Interviewer: The target is a bacterial HEPN domain-containing protein: MKSETKIWLDYAEENLKSSKILLDNKLYNPSLQNTQQSVEKALKAIVVEYGINLKRTHDILELKYLLQRKDIIVNISDDECDLLNAIYLPSKYPMLGNHL

The starting minibinder is: MAKEYTREELIELFKEVKEAIEKGDVDKLDEKKIFLYIIYVFLDPNAVEKIFEEGGIDPDEEKDIALELVEKYLEKFSKEMLKLIEELKEKNQ

In silico complex, binder last:
């Protein structure tokens, strides 16, 4: 395993563990935030390990398609990737404001 | 998605999702409606406070109703991430 891959993977596992603890304690917003971070970092770890050129992105759908082009299946739908991307967006930008 | 909904449409969406959860009919809903509901109810409830007031919607009640939806998706994402991490570790043994 590459050193950079291990770094991404260690962070992803930390976020995943945090997400489970937060969910078990009914802290749903922090749990959702940690889940999104776990997904992003786990996908980045795989991208780096397979030698795919890693972009500076938080876009889960983009990461999924980079892996898909290498025949690496991520069982998260495109709509679910869009949910994870929306979780990444700061909550202080409500969809009701200038976008409704 | 962010530019497709008026306040009145969001109030109707929240009532539609709430009714479906109470009847056990969530599987009949458009998945995009479920996701929009999760975003507004859990991630930015302060942004929708005025809409909740106008629609007679109690935000605490909506969170209790939506708990099963959130838990379902968090479990699915967690399971997929554990699978991918395990697969990556197996390749490097």

Designer: All structures and outcomes here are model predictions, not laboratory measurements.

Interviewer: How does the mutant Y5L/N92R fare?

Designer: It is predicted to be harmless, with no clear gain. Binder position 5 has no stable contact either way. Arg92 gives up Asn92's hydrogen bond to the backbone of target Met1 but forms a salt bridge with target Glu49, perhaps an even trade. The starting design remains the current lead.

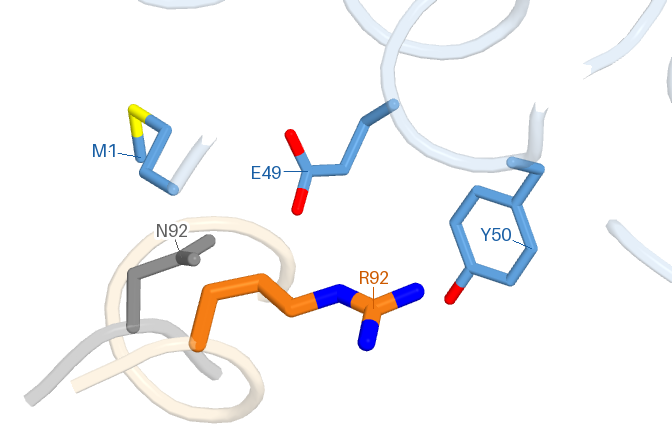
N92R near target Met1, Glu49 and Tyr50, with the old side chain gray, the new one orange and target residues blue. Each close-up shows one of several predicted models, with close polar atoms joined by dashes; only those that persist from model to model count as bonds in the text.

Interviewer: What about I51M/F77I?

Designer: The pair is predicted to be harmful and is dropped. Binder Phe77 lies against target Thr35, Ile76, Glu80, Leu83 and Leu84, whereas isoleucine reaches only Thr35 and Glu80. Binder Met51 gains target Met95. The lost hydrophobic packing may outweigh that, though the edits aren't separated.

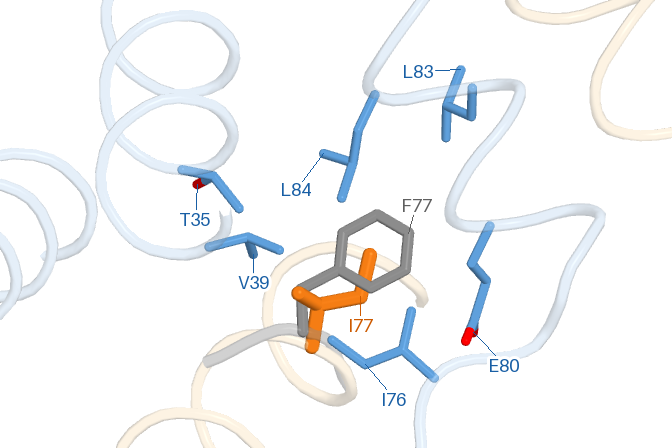
F77I among target Thr35, Ile76, Glu80, Leu83 and Leu84.

Interviewer: And L36F/F77Y?

Designer: This is also predicted to be harmful, so neither stays. Binder position 36 makes no lasting contact before or after. Tyr77 keeps most of phenylalanine's partners but loses target Leu83. Its hydroxyl may suit this largely nonpolar patch poorly, although L36F could contribute.

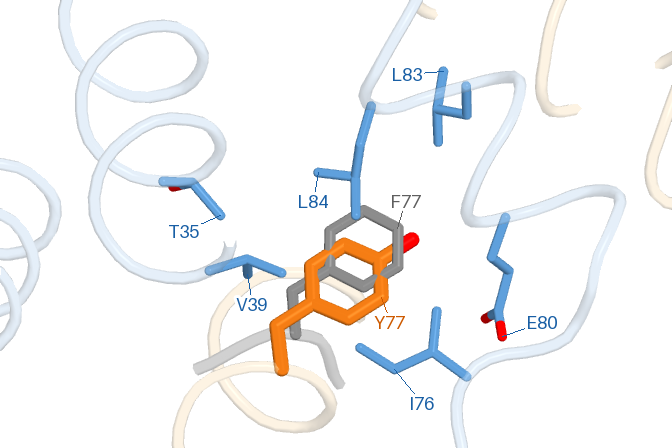
F77Y among target Thr35, Ile76, Glu80, Leu83 and Leu84.

Interviewer: What does A2K/E87K do?

Designer: It is predicted to be harmless, leaving things about level. The binder becomes more positive, but neither position steadily engages the target, with or without lysine. The current lead stands.

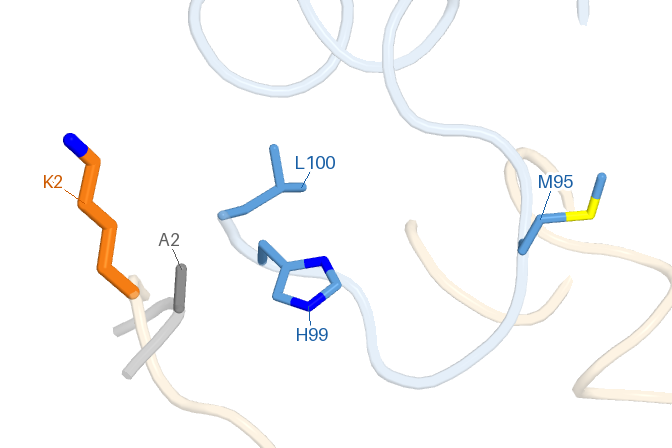
A2K with target Met95, His99 and Leu100.

Interviewer: How about F35H/D44F?

Designer: This mutant is predicted to be helpful and becomes the current lead. Binder His35 keeps phenylalanine's contacts with target Asp79, Glu80 and Leu83, and its polar ring adds a hydrogen bond to Asp79's backbone. Binder Asp44 had no regular partner, while Phe44 meets the nonpolar target residues Pro90 and Met95. Either edit could supply the gain.

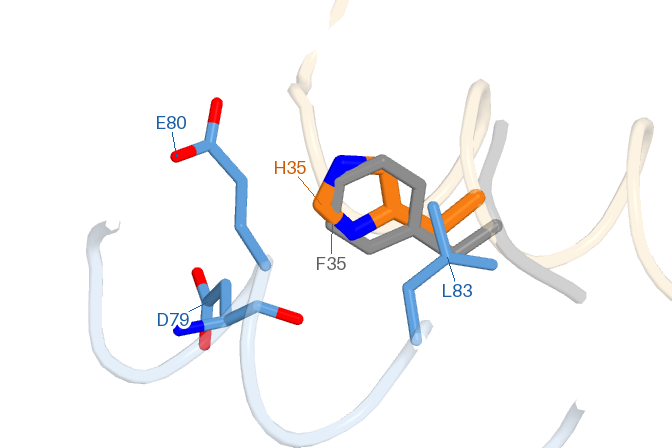
F35H beside target Asp79, Glu80 and Leu83.

Interviewer: What happens with L67R/M81A?

Designer: Together they are predicted to be helpful, and both carry forward. Binder Arg67 rests on target Tyr28, as leucine did. Binder position 81 shifts from target Val39 and Ala42 to Ser38 and Val39. Elsewhere, binder Glu71 gains target Tyr28 and binder Leu74 gains target Ser31. The small alanine may let this helix settle closer, but its effect isn't isolated.

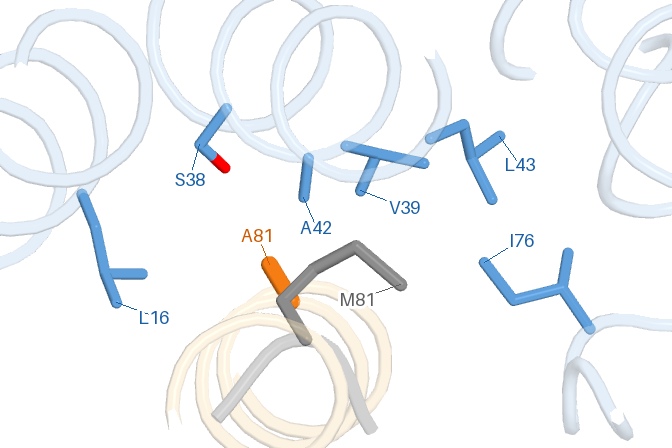
M81A near target Ser38, Val39 and Ala42.

Interviewer: And P45A?

Designer: The edit is predicted to be helpful and joins the current lead. Neither residue holds a target contact, so the effect is probably indirect: removing proline may relax the binder's second helix. Binder Leu43 gains target Asn29 and binder Val70 gains target Tyr28, though binder Tyr40 loses target Met95 and Leu96.

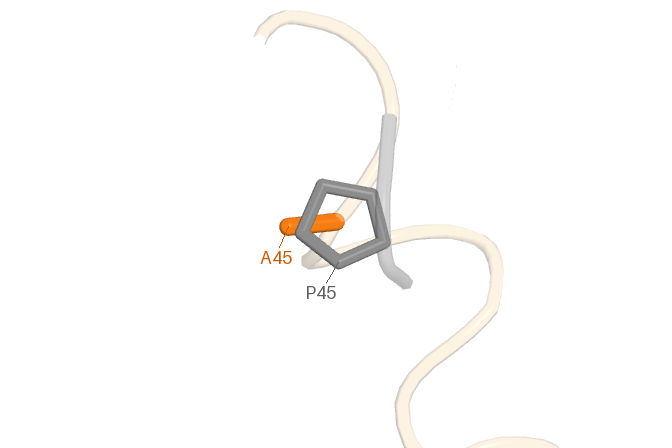
P45A, with no target residue close enough to draw.

Interviewer: What comes of F42N/N92R?

Designer: That combination is predicted to be very harmful and is discarded. Binder position 42 trades aromatic packing against target Tyr28 for a hydrogen bond to target Gln33, and neighbouring Leu43 loses target Asn29, Leu32 and Ile87. Binder position 92 lets go of target Met1. N92R was tolerated in an earlier background, so suspicion falls mainly on F42N.

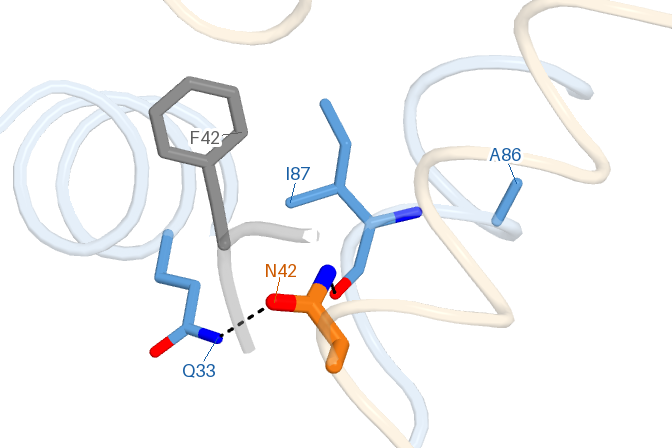
F42N near target Gln33, Ala86 and Ile87, with the old binder overlaid on the new pose.

Interviewer: How does L43Y fare?

Designer: On its own it is predicted to be very harmful, so leucine stays. Binder Leu43 fits against target Asn29, Leu32 and Ile87. Tyrosine keeps Ile87 and reaches target Pro90, but leaves the other two. The longer, rigid side chain probably can't occupy leucine's niche.

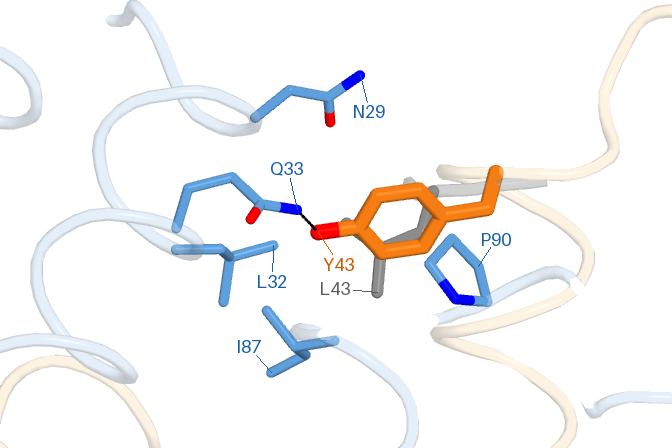
L43Y among target Asn29, Leu32, Ile87 and Pro90.

Interviewer: What about L43Y/L88F?

Designer: This too is predicted to be very harmful, and is set aside. Binder Tyr43 again misses target Leu32, despite hydrogen bonding to target Gln33. Binder Phe88 exchanges target Leu9 and Ala45 for Met1 and Tyr50. L43Y alone does comparable damage, so the effect of L88F is unclear.

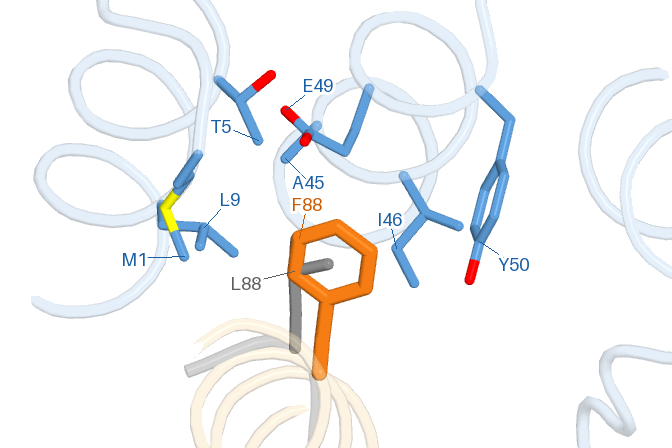
L88F among target Met1, Leu9, Ala45, Ile46 and Tyr50.

Interviewer: And L43Y/E71K?

Designer: The mutant is predicted to be severely harmful, leaving the current lead unchanged. Binder Tyr43 loses target Asn29 and Leu32. Binder Glu71 touched target Leu23 and Tyr28 and hydrogen bonded to the latter, while lysine only grazes Leu23.

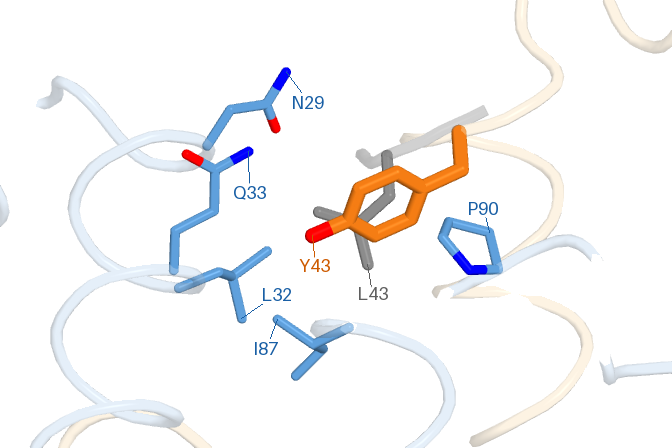
L43Y near target Asn29, Leu32, Gln33 and Ile87.

Interviewer: What does E71K do alone?

Designer: It is predicted to be harmful, though less so, and glutamate stays. The hydrogen bond and packing with target Tyr28 disappear, plausibly because lysine cannot accept a bond from the tyrosine hydroxyl as glutamate can. Binder Leu43 also slips off target Asn29 and Leu32.

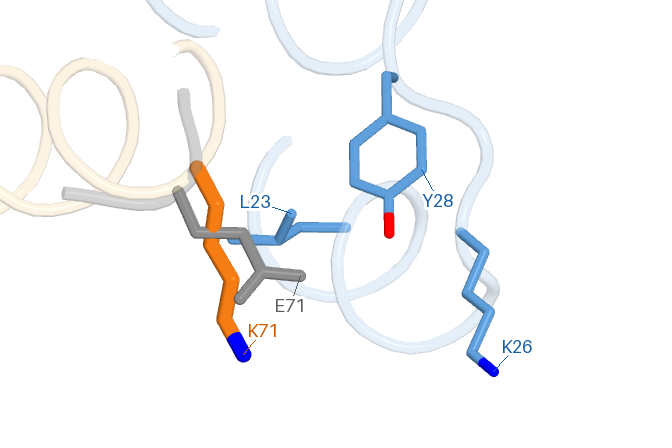
E71K beside target Leu23, Lys26 and Tyr28.

Interviewer: How about L84F/I85L?

Designer: These edits are predicted to be very harmful and aren't kept. In the current lead, binder Leu84 contacts target Leu43 and Ile46, and binder Ile85 contacts target Leu9, Ala12, Glu13 and Ala42. The mutant can't be placed reliably on the target, so no new contacts explain the result. A shape mismatch is only a guess.

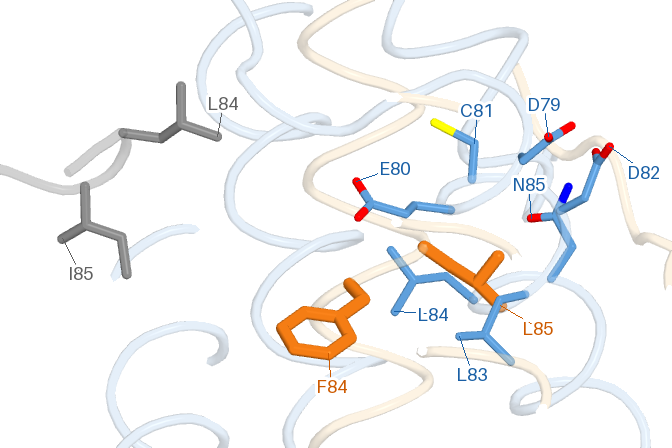
L84F/I85L overlaid on the earlier design's pose, with target Asp79 through Asn85.

Interviewer: What happens with R67F/L84A?

Designer: It is predicted to be strongly harmful, so the current lead holds. Binder Phe67 still meets target Tyr28, while binder Ala84 keeps target Ile46 but loses target Leu43. Nearby, binder Ile85 and Leu88 lose target Ala42 and Thr5, respectively. Alanine may leave this patch underfilled, though R67F could share the blame.

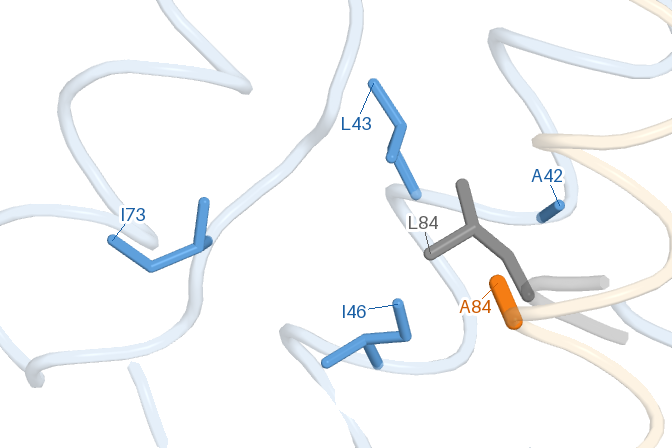
L84A near target Ala42, Leu43, Ile46 and Ile73.

Interviewer: And Y73L/I85W?

Designer: The pair is predicted to be very harmful and is dropped. Binder Tyr73 leaned on target Leu83, which leucine merely brushes. Binder Trp85 retains target Leu9 and Glu13 but loses Ala12 and Ala42, suggesting its ring is too large for isoleucine's seat. Either change may matter.

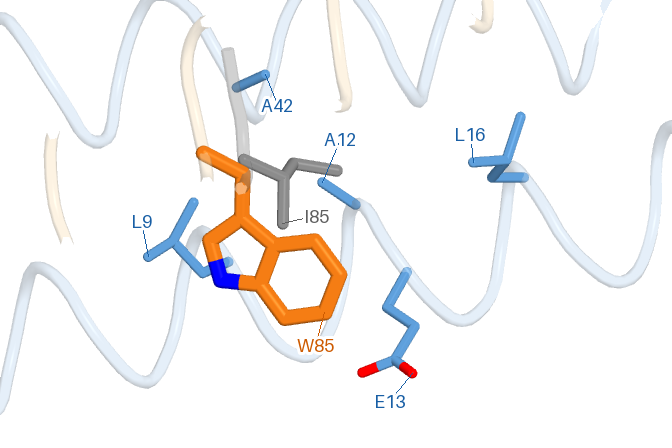
I85W among target Leu9, Ala12, Glu13 and Ala42.

Interviewer: What about R67Y/A81Y?

Designer: This mutant is predicted to be severely harmful, and neither edit is kept. Binder Tyr81 leaves target Ser38 and Val39 for Ala12, Leu16 and Ala42, with a hydrogen bond to the backbone of target Glu13. Binder Tyr67 adds target Leu23, but binder Glu71 loses its hold on target Tyr28. The added bulk may displace the helix despite the new contacts.

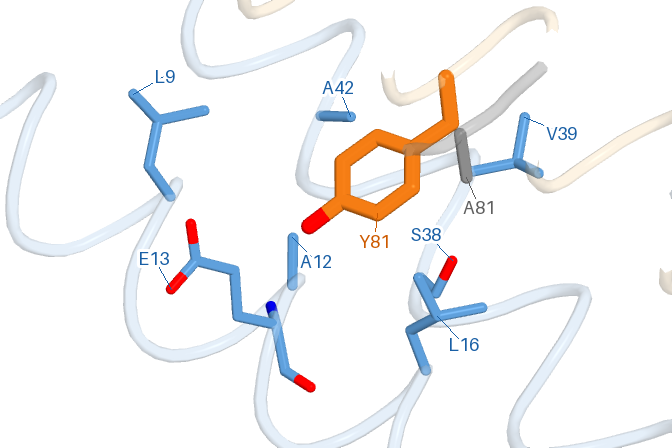
A81Y among target Ala12, Glu13, Leu16, Ser38 and Val39.

Interviewer: Which design is best overall?

Designer: The one carrying F35H/D44F/P45A/L67R/M81A, predicted to be far better than the start, with a confidently modelled interface: MAKEYTREELIELFKEVKEAIEKGDVDKLDEKKIHLYIIYVFLFANAVEKIFEEGGIDPDEEKDIARELVEKYLEKFSKEALKLIEELKEKNQ

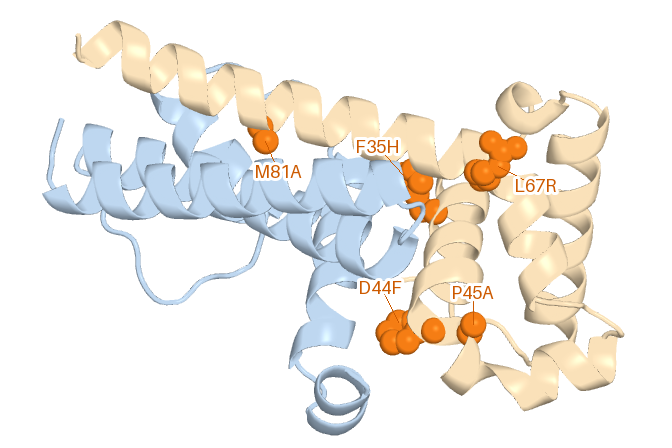
The final complex, with the target pale blue, the binder pale orange and side chains that differ from the start as orange spheres.

Interviewer: What does this target want from a binder?

Designer: The predictions favor closely fitted hydrophobic side chains along two binder helices, supported by a few polar bonds. On the second helix, they favor Leu43 against target Leu32 and Ile87, and alanine over proline at 45. Paired edits also point to binder His35 at target Asp79, binder Phe42 at target Tyr28 and binder Phe44 at target Pro90.

On the third helix, they favor Glu71 hydrogen bonding to target Tyr28. Less certainly, since these edits came in pairs, they favor binder Phe77 in the patch around target Ile76 and Leu83, a small binder Ala81 together with Arg67, and branched binder Leu84 and Ile85 against target Ile46 and Leu9.

They argue most directly against tyrosine at binder position 43 and lysine at 71. More tentatively, they disfavor a small polar residue at 42, replacing Phe77, resizing Leu84, and large rings at 81 or 85.